# Fitting a minibinder to a bacterial UPF0235 protein

A surface built from strands, a loop and a neighbouring helix poses a mixed chemical problem. Oily side chains lie beside polar backbone, and a binder must displace water from both at a tolerable cost. Such was the site on the bacterial UPF0235 protein EHM65_02660. All structures and binding effects described here came from computation, not experiment.

Target sequence: MHLRVKVVPKSSRSELAGIMADGTLKAKVQAPPERGKANAELCALLAKHLGIRPRDVVILSGETSPLKQVRISRQFR

Starting minibinder, 91 residues: SMKEELKRLIDEYLKLLRKGVREKVGTPEAEREFEEFEKVTYELHEELNLGALLIQMFIVRAKMKKHGFSQEALDAVDRVKTKIEKMIAAQ

Computed backbone of the complex, before any changes:
């Protein structure tokens, strides 16, 4: 399953803020954008909400961009 | 059809979500936000964007639980989630 994600770094709380009309997920993370910290927090946040492991969430593109393409490689149960 | 069955579950869930938004927040801004959320939800359903719908259900369930929505409302979300998961598995 693939998902577009818009990441808002340096937020006061880590949260999934909703799905936009085009299917893009808005995600707020506390971590700063540099050195993959925001990316790591995003993967953990998604994994927590979906009941999967962070390693099952892969950023395919946009590692240095607020707009990312993410693959979730586990079946939901 | 499974698409029509899913829509019926979404209709029930959105009724309960609207009720909870009115009871727990009750502002014109919250009602407008709900109307936009409702529009997005039905657009995702019409396109059968099951992945985006499923993620939306996880997000909204967490928010409903945090805001003390009824067990009836949480159960309606869970029925939608389960139906979506079954439809994904059947692909």
């Amino acid at each position: 399953m693939h998902l577009r994600v818009k990441v808002v770094p340096k937020s006061s709380r880590s949260e999934l803020a909703g799905i936009m009309a085009d299917g893009t997920l808005k995600a707020k993370v506390q971590a700063p954008p540099e050195r993959g910290k925001a990316n790591a927090e995003l993967c953990a946040l998604l994994a927590k909400h979906l009941g999967i492991r962070p390693r099952d969430v892969v950023i395919l593109s946009g590692e240095t961009s607020p707009l990312k393409q993410v693959r979730i490689s586990r079946q939901f149960r | 059809s499974m698409k029509e069955e899913l829509k019926r579950l979404i209709d029930e869930y959105l009724k309960l979500l609207r009720k909870g938004v009115r009871e727990k927040v009750g502002t014109p801004e919250a009602e407008r936000e709900f109307e936009e959320f409702e529009k997005v939800t039905y657009e995702l359903h019409e396109e059968l964007n099951l992945g985006a719908l499923l993620i939306q259900m996880f997000i909204v369930r967490a928010k409903m639980k945090k805001h003390g929505f009824s067990q009836e409302a949480l159960d309606a979300v869970d029925r939608v989630k389960t139906k979506i998961e079954k439809m994904i598995a059947a692909q």

The binder met the target mainly through its second and third helices. Each variant was compared with its parent, the best design up to that point.

## Helices 2 and 3 along the target's strands

The first variant changed G to M at position 51 and I to S at position 59, both in binder helix 3. G51 had grazed target M1, and I59 had rested on target L16. By the model's reckoning, this was a weaker binder than the parent. No reliable pose emerged. Serine may have given up hydrophobic packing, but the two mutations could not be separated.

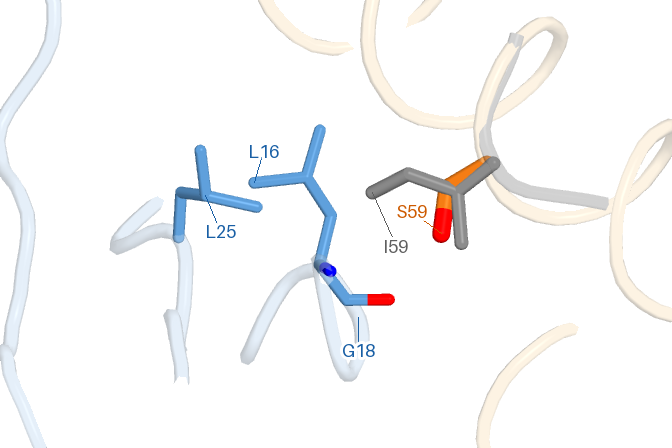
I to S at position 59, overlaid on the parent's pose, with the old side chain gray, the new one orange, and target L16, G18 and L25 blue. Only one of the repeated predictions is pictured each time, with dashes for its possible hydrogen bonds; the text counts only contacts that most of the models share.

Next came E to V at position 43 and Q to V at position 56. E43 had brushed target A21, while Q56 had lain against target I19. Predicted recognition of the target was poorer than in the parent. The variant could not be placed with confidence. Valine is short and suits helices poorly, which might have mattered at either position.

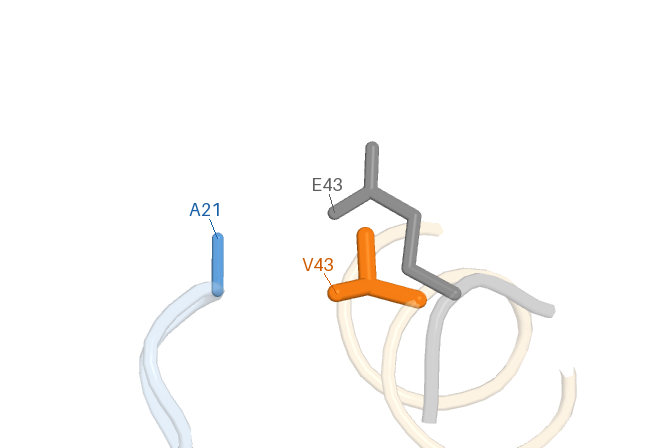
E to V at position 43, overlaid on the parent's pose beside target A21.

Another variant paired L to S at position 44 with A to L at position 52. L44 had leaned on target I19, and A52 had just reached target I19 and G23. Against the parent, the pair was predicted to make a poorer binder. Its contacts were uncertain, leaving lost packing at 44 and crowding at 52 both plausible.

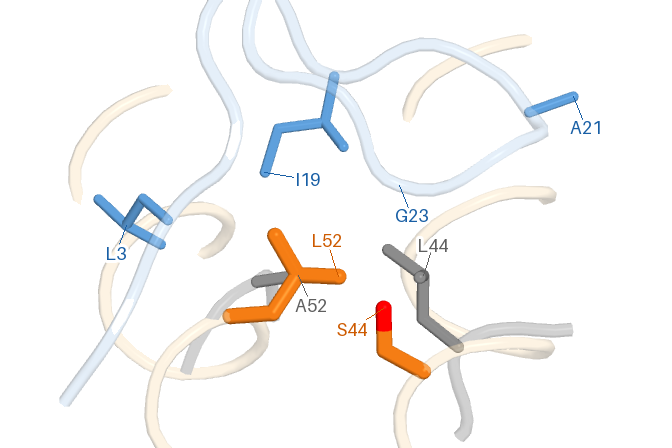
L to S at position 44 and A to L at position 52, near target L3, I19, A21 and G23.

A to E at position 52 altered only the alanine beside target I19 and G23. The model rated this variant a weaker binder than the parent and offered no dependable pose. A longer, charged side chain probably fitted badly so close to the target's strands.

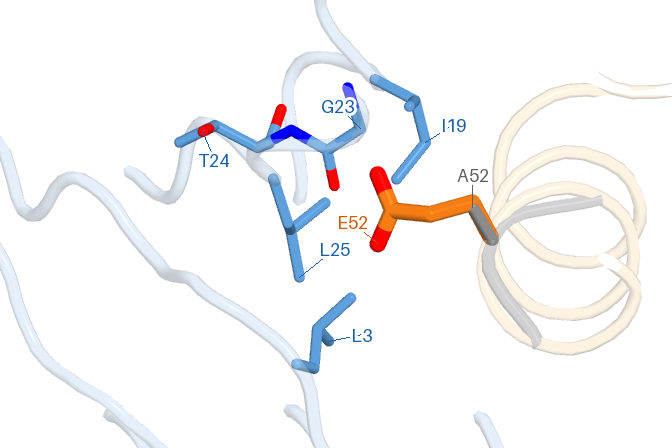
A to E at position 52, overlaid on the parent's pose near target I19, G23 and L25.

## The hydrophobic patch and its rim

V to A at position 40 came with I to M at position 55. V40 had touched target A21, and I55 had nestled among target M1, L3, I19, L25 and L50. Computed recognition was about equal to the parent's, and neither mutation was kept. A40 made no steady contact, M55 met target L3, L25 and L50, and binder I59 gained target I19. The rearranged packing apparently served about as well.

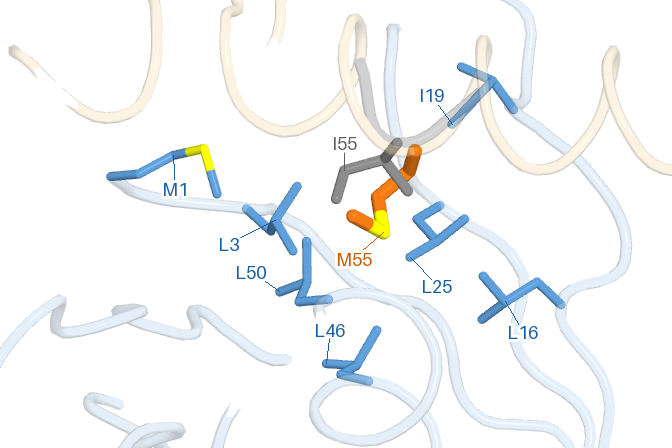
I to M at position 55, among target M1, L3, I19, L25 and L50.

The next pair was E to K at position 43 and F to N at position 58. E43 had skimmed target A21, and F58 had covered target H49 and L50. The mutations were predicted to leave binding roughly unchanged, so the parent stayed. N58 lay against target H49 and hydrogen-bonded to its backbone, but the pose shifted, parting binder L54 from target F76 and binder I55 from target I19. Gains and losses may have cancelled.

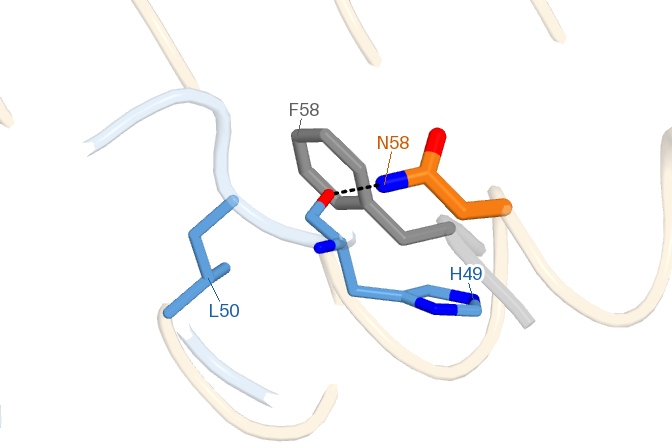
F to N at position 58, beside target H49 and L50.

I to M at position 55 was then made alone, replacing the isoleucine amid target M1, L3, I19, L25 and L50. By the model's reckoning, it bound about as well as the parent, and it was set aside. M55 retained target L3, L25 and L50, while binder V40 picked up target I19. In this background, the patch seemed to accept either side chain.

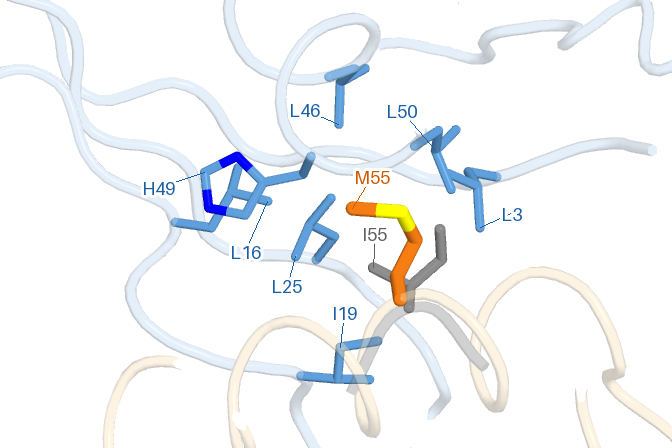
I to M at position 55, with target L3, I19, L25 and L50.

E to W at position 43 put a large ring where glutamate had lightly touched target A21. Modelled recognition was poorer than in the parent, with no trustworthy pose. Since lysine had been tolerated in a paired variant, awkward bulk beside the target's loop seemed a likelier cause than lost negative charge.

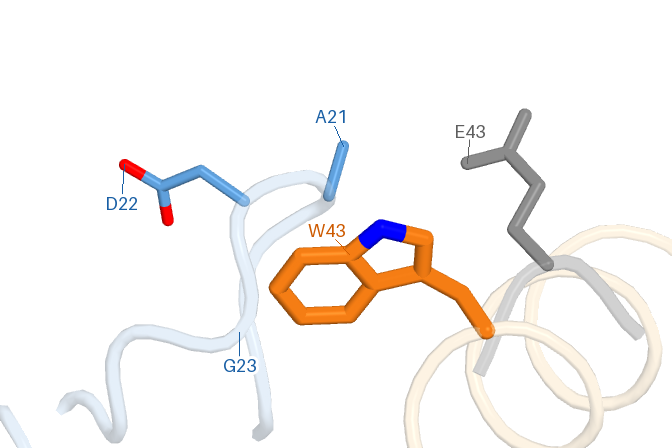
E to W at position 43, near target A21, D22 and G23.

I to E at position 59 replaced the side chain resting on target L16. Against the parent, it was predicted to give a poorer binder. The placement was unresolved, but pressing a carboxylate against leucine would probably cost hydration with little in return.

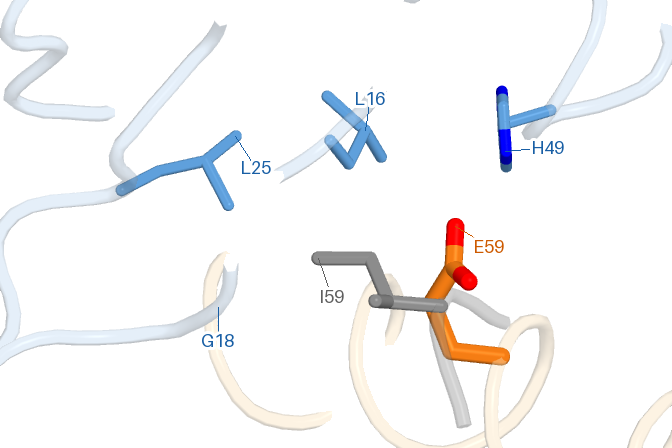
I to E at position 59, overlaid on the parent's pose near target L16, G18, L25 and H49.

I to M at position 59 changed the same contact with target L16. The model judged this about as good a binder as the parent, which was retained. M59 kept target L16 and also reached target G18. Read alongside serine and glutamate, this suggested that hydrophobic character mattered more here than exact shape.

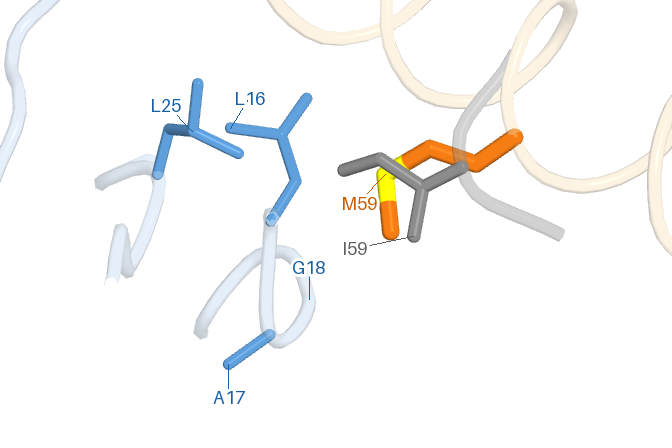
I to M at position 59, beside target L16, A17, G18 and L25.

## The target's first strand and the adjoining patch

G to D at position 51 added a side chain where glycine had scarcely met target M1. Predicted recognition improved over the parent, and this variant became the new parent. D51 packed against target M1 and hydrogen-bonded to the backbone of target H2. A short carboxylate can accept a bond from a strand's exposed amide, which likely anchored this end of helix 3.

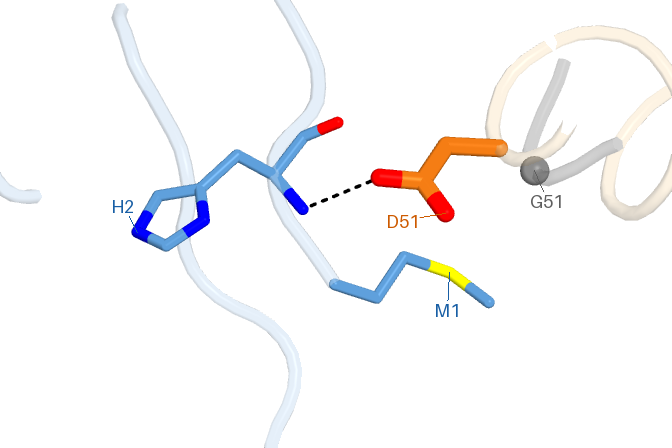
G to D at position 51, beside target M1 and H2.

With D51 in place, I to M at position 55 returned. The isoleucine had still been touching target M1, L3, I19, L25 and L50. Against the parent, the mutation was predicted to make a far better binder, and it was carried forward. M55 contacted target L3, I19, L50 and now L46, while binder A52 settled onto target G23.

The same mutation had made little difference alongside G51. Perhaps D51 positioned the helix so that flexible methionine could reach further into the patch. A mutation's value can depend on its neighbours.

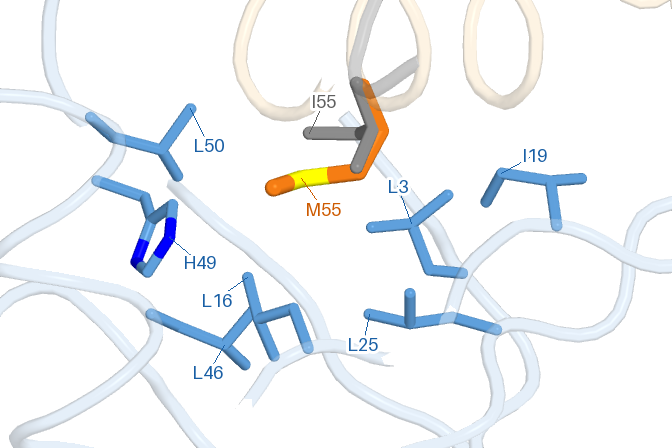
I to M at position 55, among target L3, I19, L25, L46 and L50.

D to P at position 51 was combined with A to Q at position 62. D51 had engaged target M1 and the H2 backbone, whereas A62 had only grazed target H49. By the model's reckoning, this was a far weaker binder than the parent, and no convincing pose was found. Proline's side chain cannot make aspartate's hydrogen bond, a likely cause, although Q62 may have contributed.

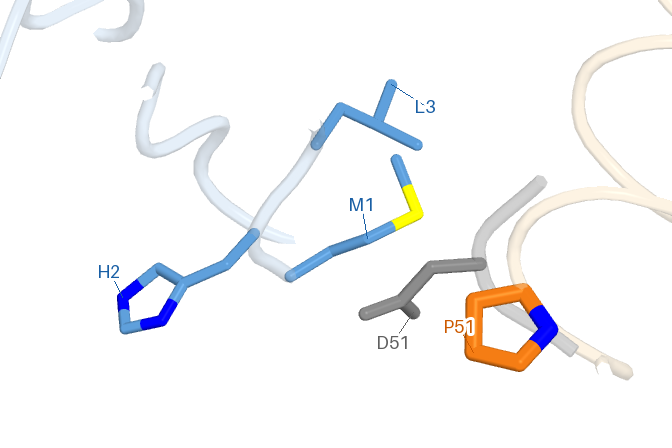
D to P at position 51, near target M1, H2 and L3.

M to Y at position 55 replaced the methionine lodged among target L3, I19, L46 and L50. Computed recognition was far poorer than in the parent. The binding geometry was uncertain, but a rigid ring with a polar tip probably could not fit where isoleucine and methionine had.

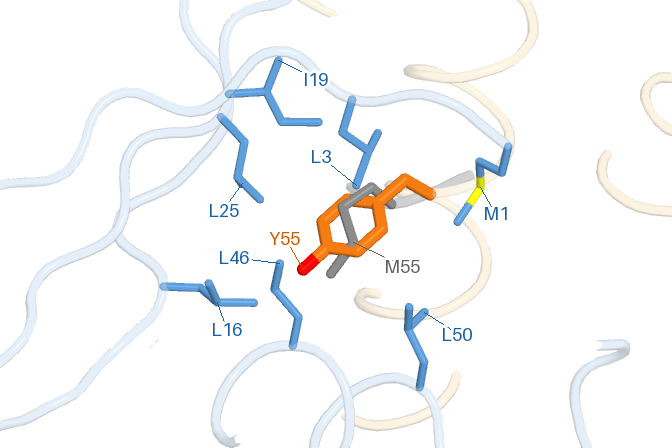
M to Y at position 55, among target L3, I19, L25, L46 and L50.

## Around the target's A21 loop

In binder helix 2, L to N at position 44 came with E to K at position 47. L44 had rested on target I19, and E47 had lacked a steady partner. The pair was predicted to make a better binder than the parent, and both mutations were kept.

N44 stayed against target I19 and hydrogen-bonded to the backbone of target M20 and G23, while K47 bonded to the backbone of target A21. Binder V40 moved from target A21 to I19 and M20, and target I19 gained binder A52 but lost binder M55. Satisfying the backbone around the loop probably helped, though neither mutation could be credited alone.

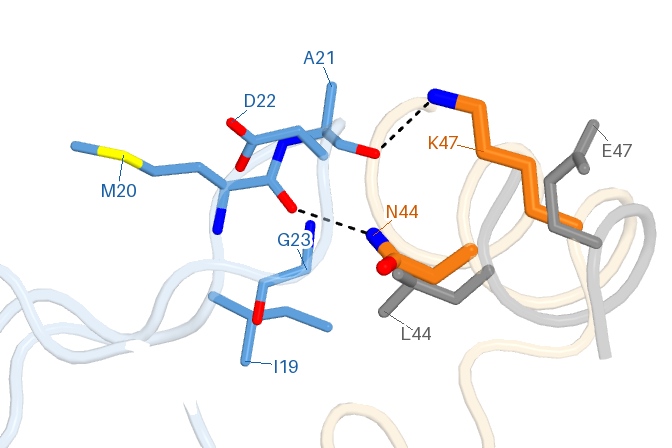
L to N at position 44 and E to K at position 47, along target I19 through G23.

N to T at position 49, in a binder loop, was paired with A to V at position 52. N49 had lightly touched target A21, D22 and G23, and A52 had sat against target I19 and G23. The model rated this a far weaker binder than the parent.

T49 had no steady contact, and V52 kept alanine's partners. Binder V40 lost target I19 and M20, and binder N44 lost its packing against target I19. New contacts from binder F37 and I59 to target G18, and a salt bridge from binder K63 to target E15, did not compensate. Valine may have wedged helix 2 away, consistent with the other enlargements at 52, but T49 could have shared the blame.

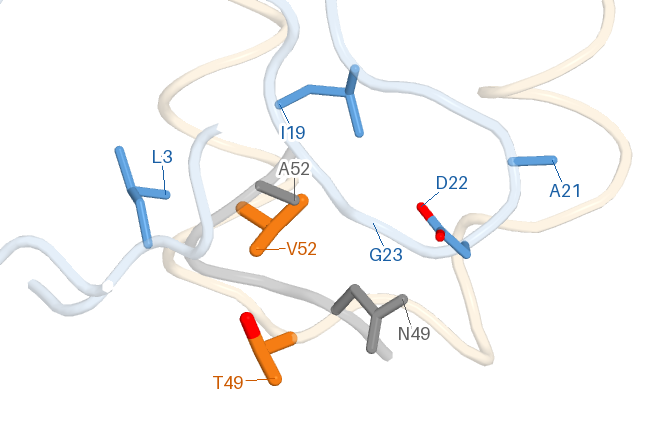
A to V at position 52 and N to T at position 49, near target L3, I19, A21, D22 and G23.

## The interface as a whole

The best design carried L to N at position 44, E to K at position 47, G to D at position 51 and I to M at position 55. It was predicted to bind far better than the start, with a confidently modelled interface.

Final sequence: SMKEELKRLIDEYLKLLRKGVREKVGTPEAEREFEEFEKVTYENHEKLNLDALLMQMFIVRAKMKKHGFSQEALDAVDRVKTKIEKMIAAQ

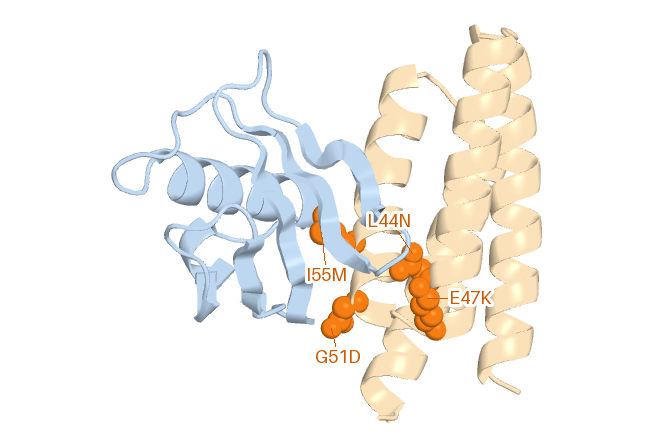
The final complex, with the target pale blue, the binder pale orange, and side chains that differ from the start as orange spheres.

The predictions favored a hydrophobic centre bordered by hydrogen bonds to the target's backbone. At the centre, flexible binder M55 lay among target L3, L25, L46 and L50, and a hydrophobic residue at binder position 59 covered target L16. Binder V40, Q56 and a small A52 surrounded target I19, while binder L54 and F58 met target M1 and L50, respectively. At the borders, the favored binder side chains were polar: D51 facing the first strand, and N44 with K47 facing the loop.

The changes to avoid, by these predictions, were glutamate at binder position 52 or 59, tyrosine at 55 and tryptophan at 43. With less certainty, because they came in pairs, the variants also argued against larger hydrophobic residues at 52, serine at 59 and proline at 51.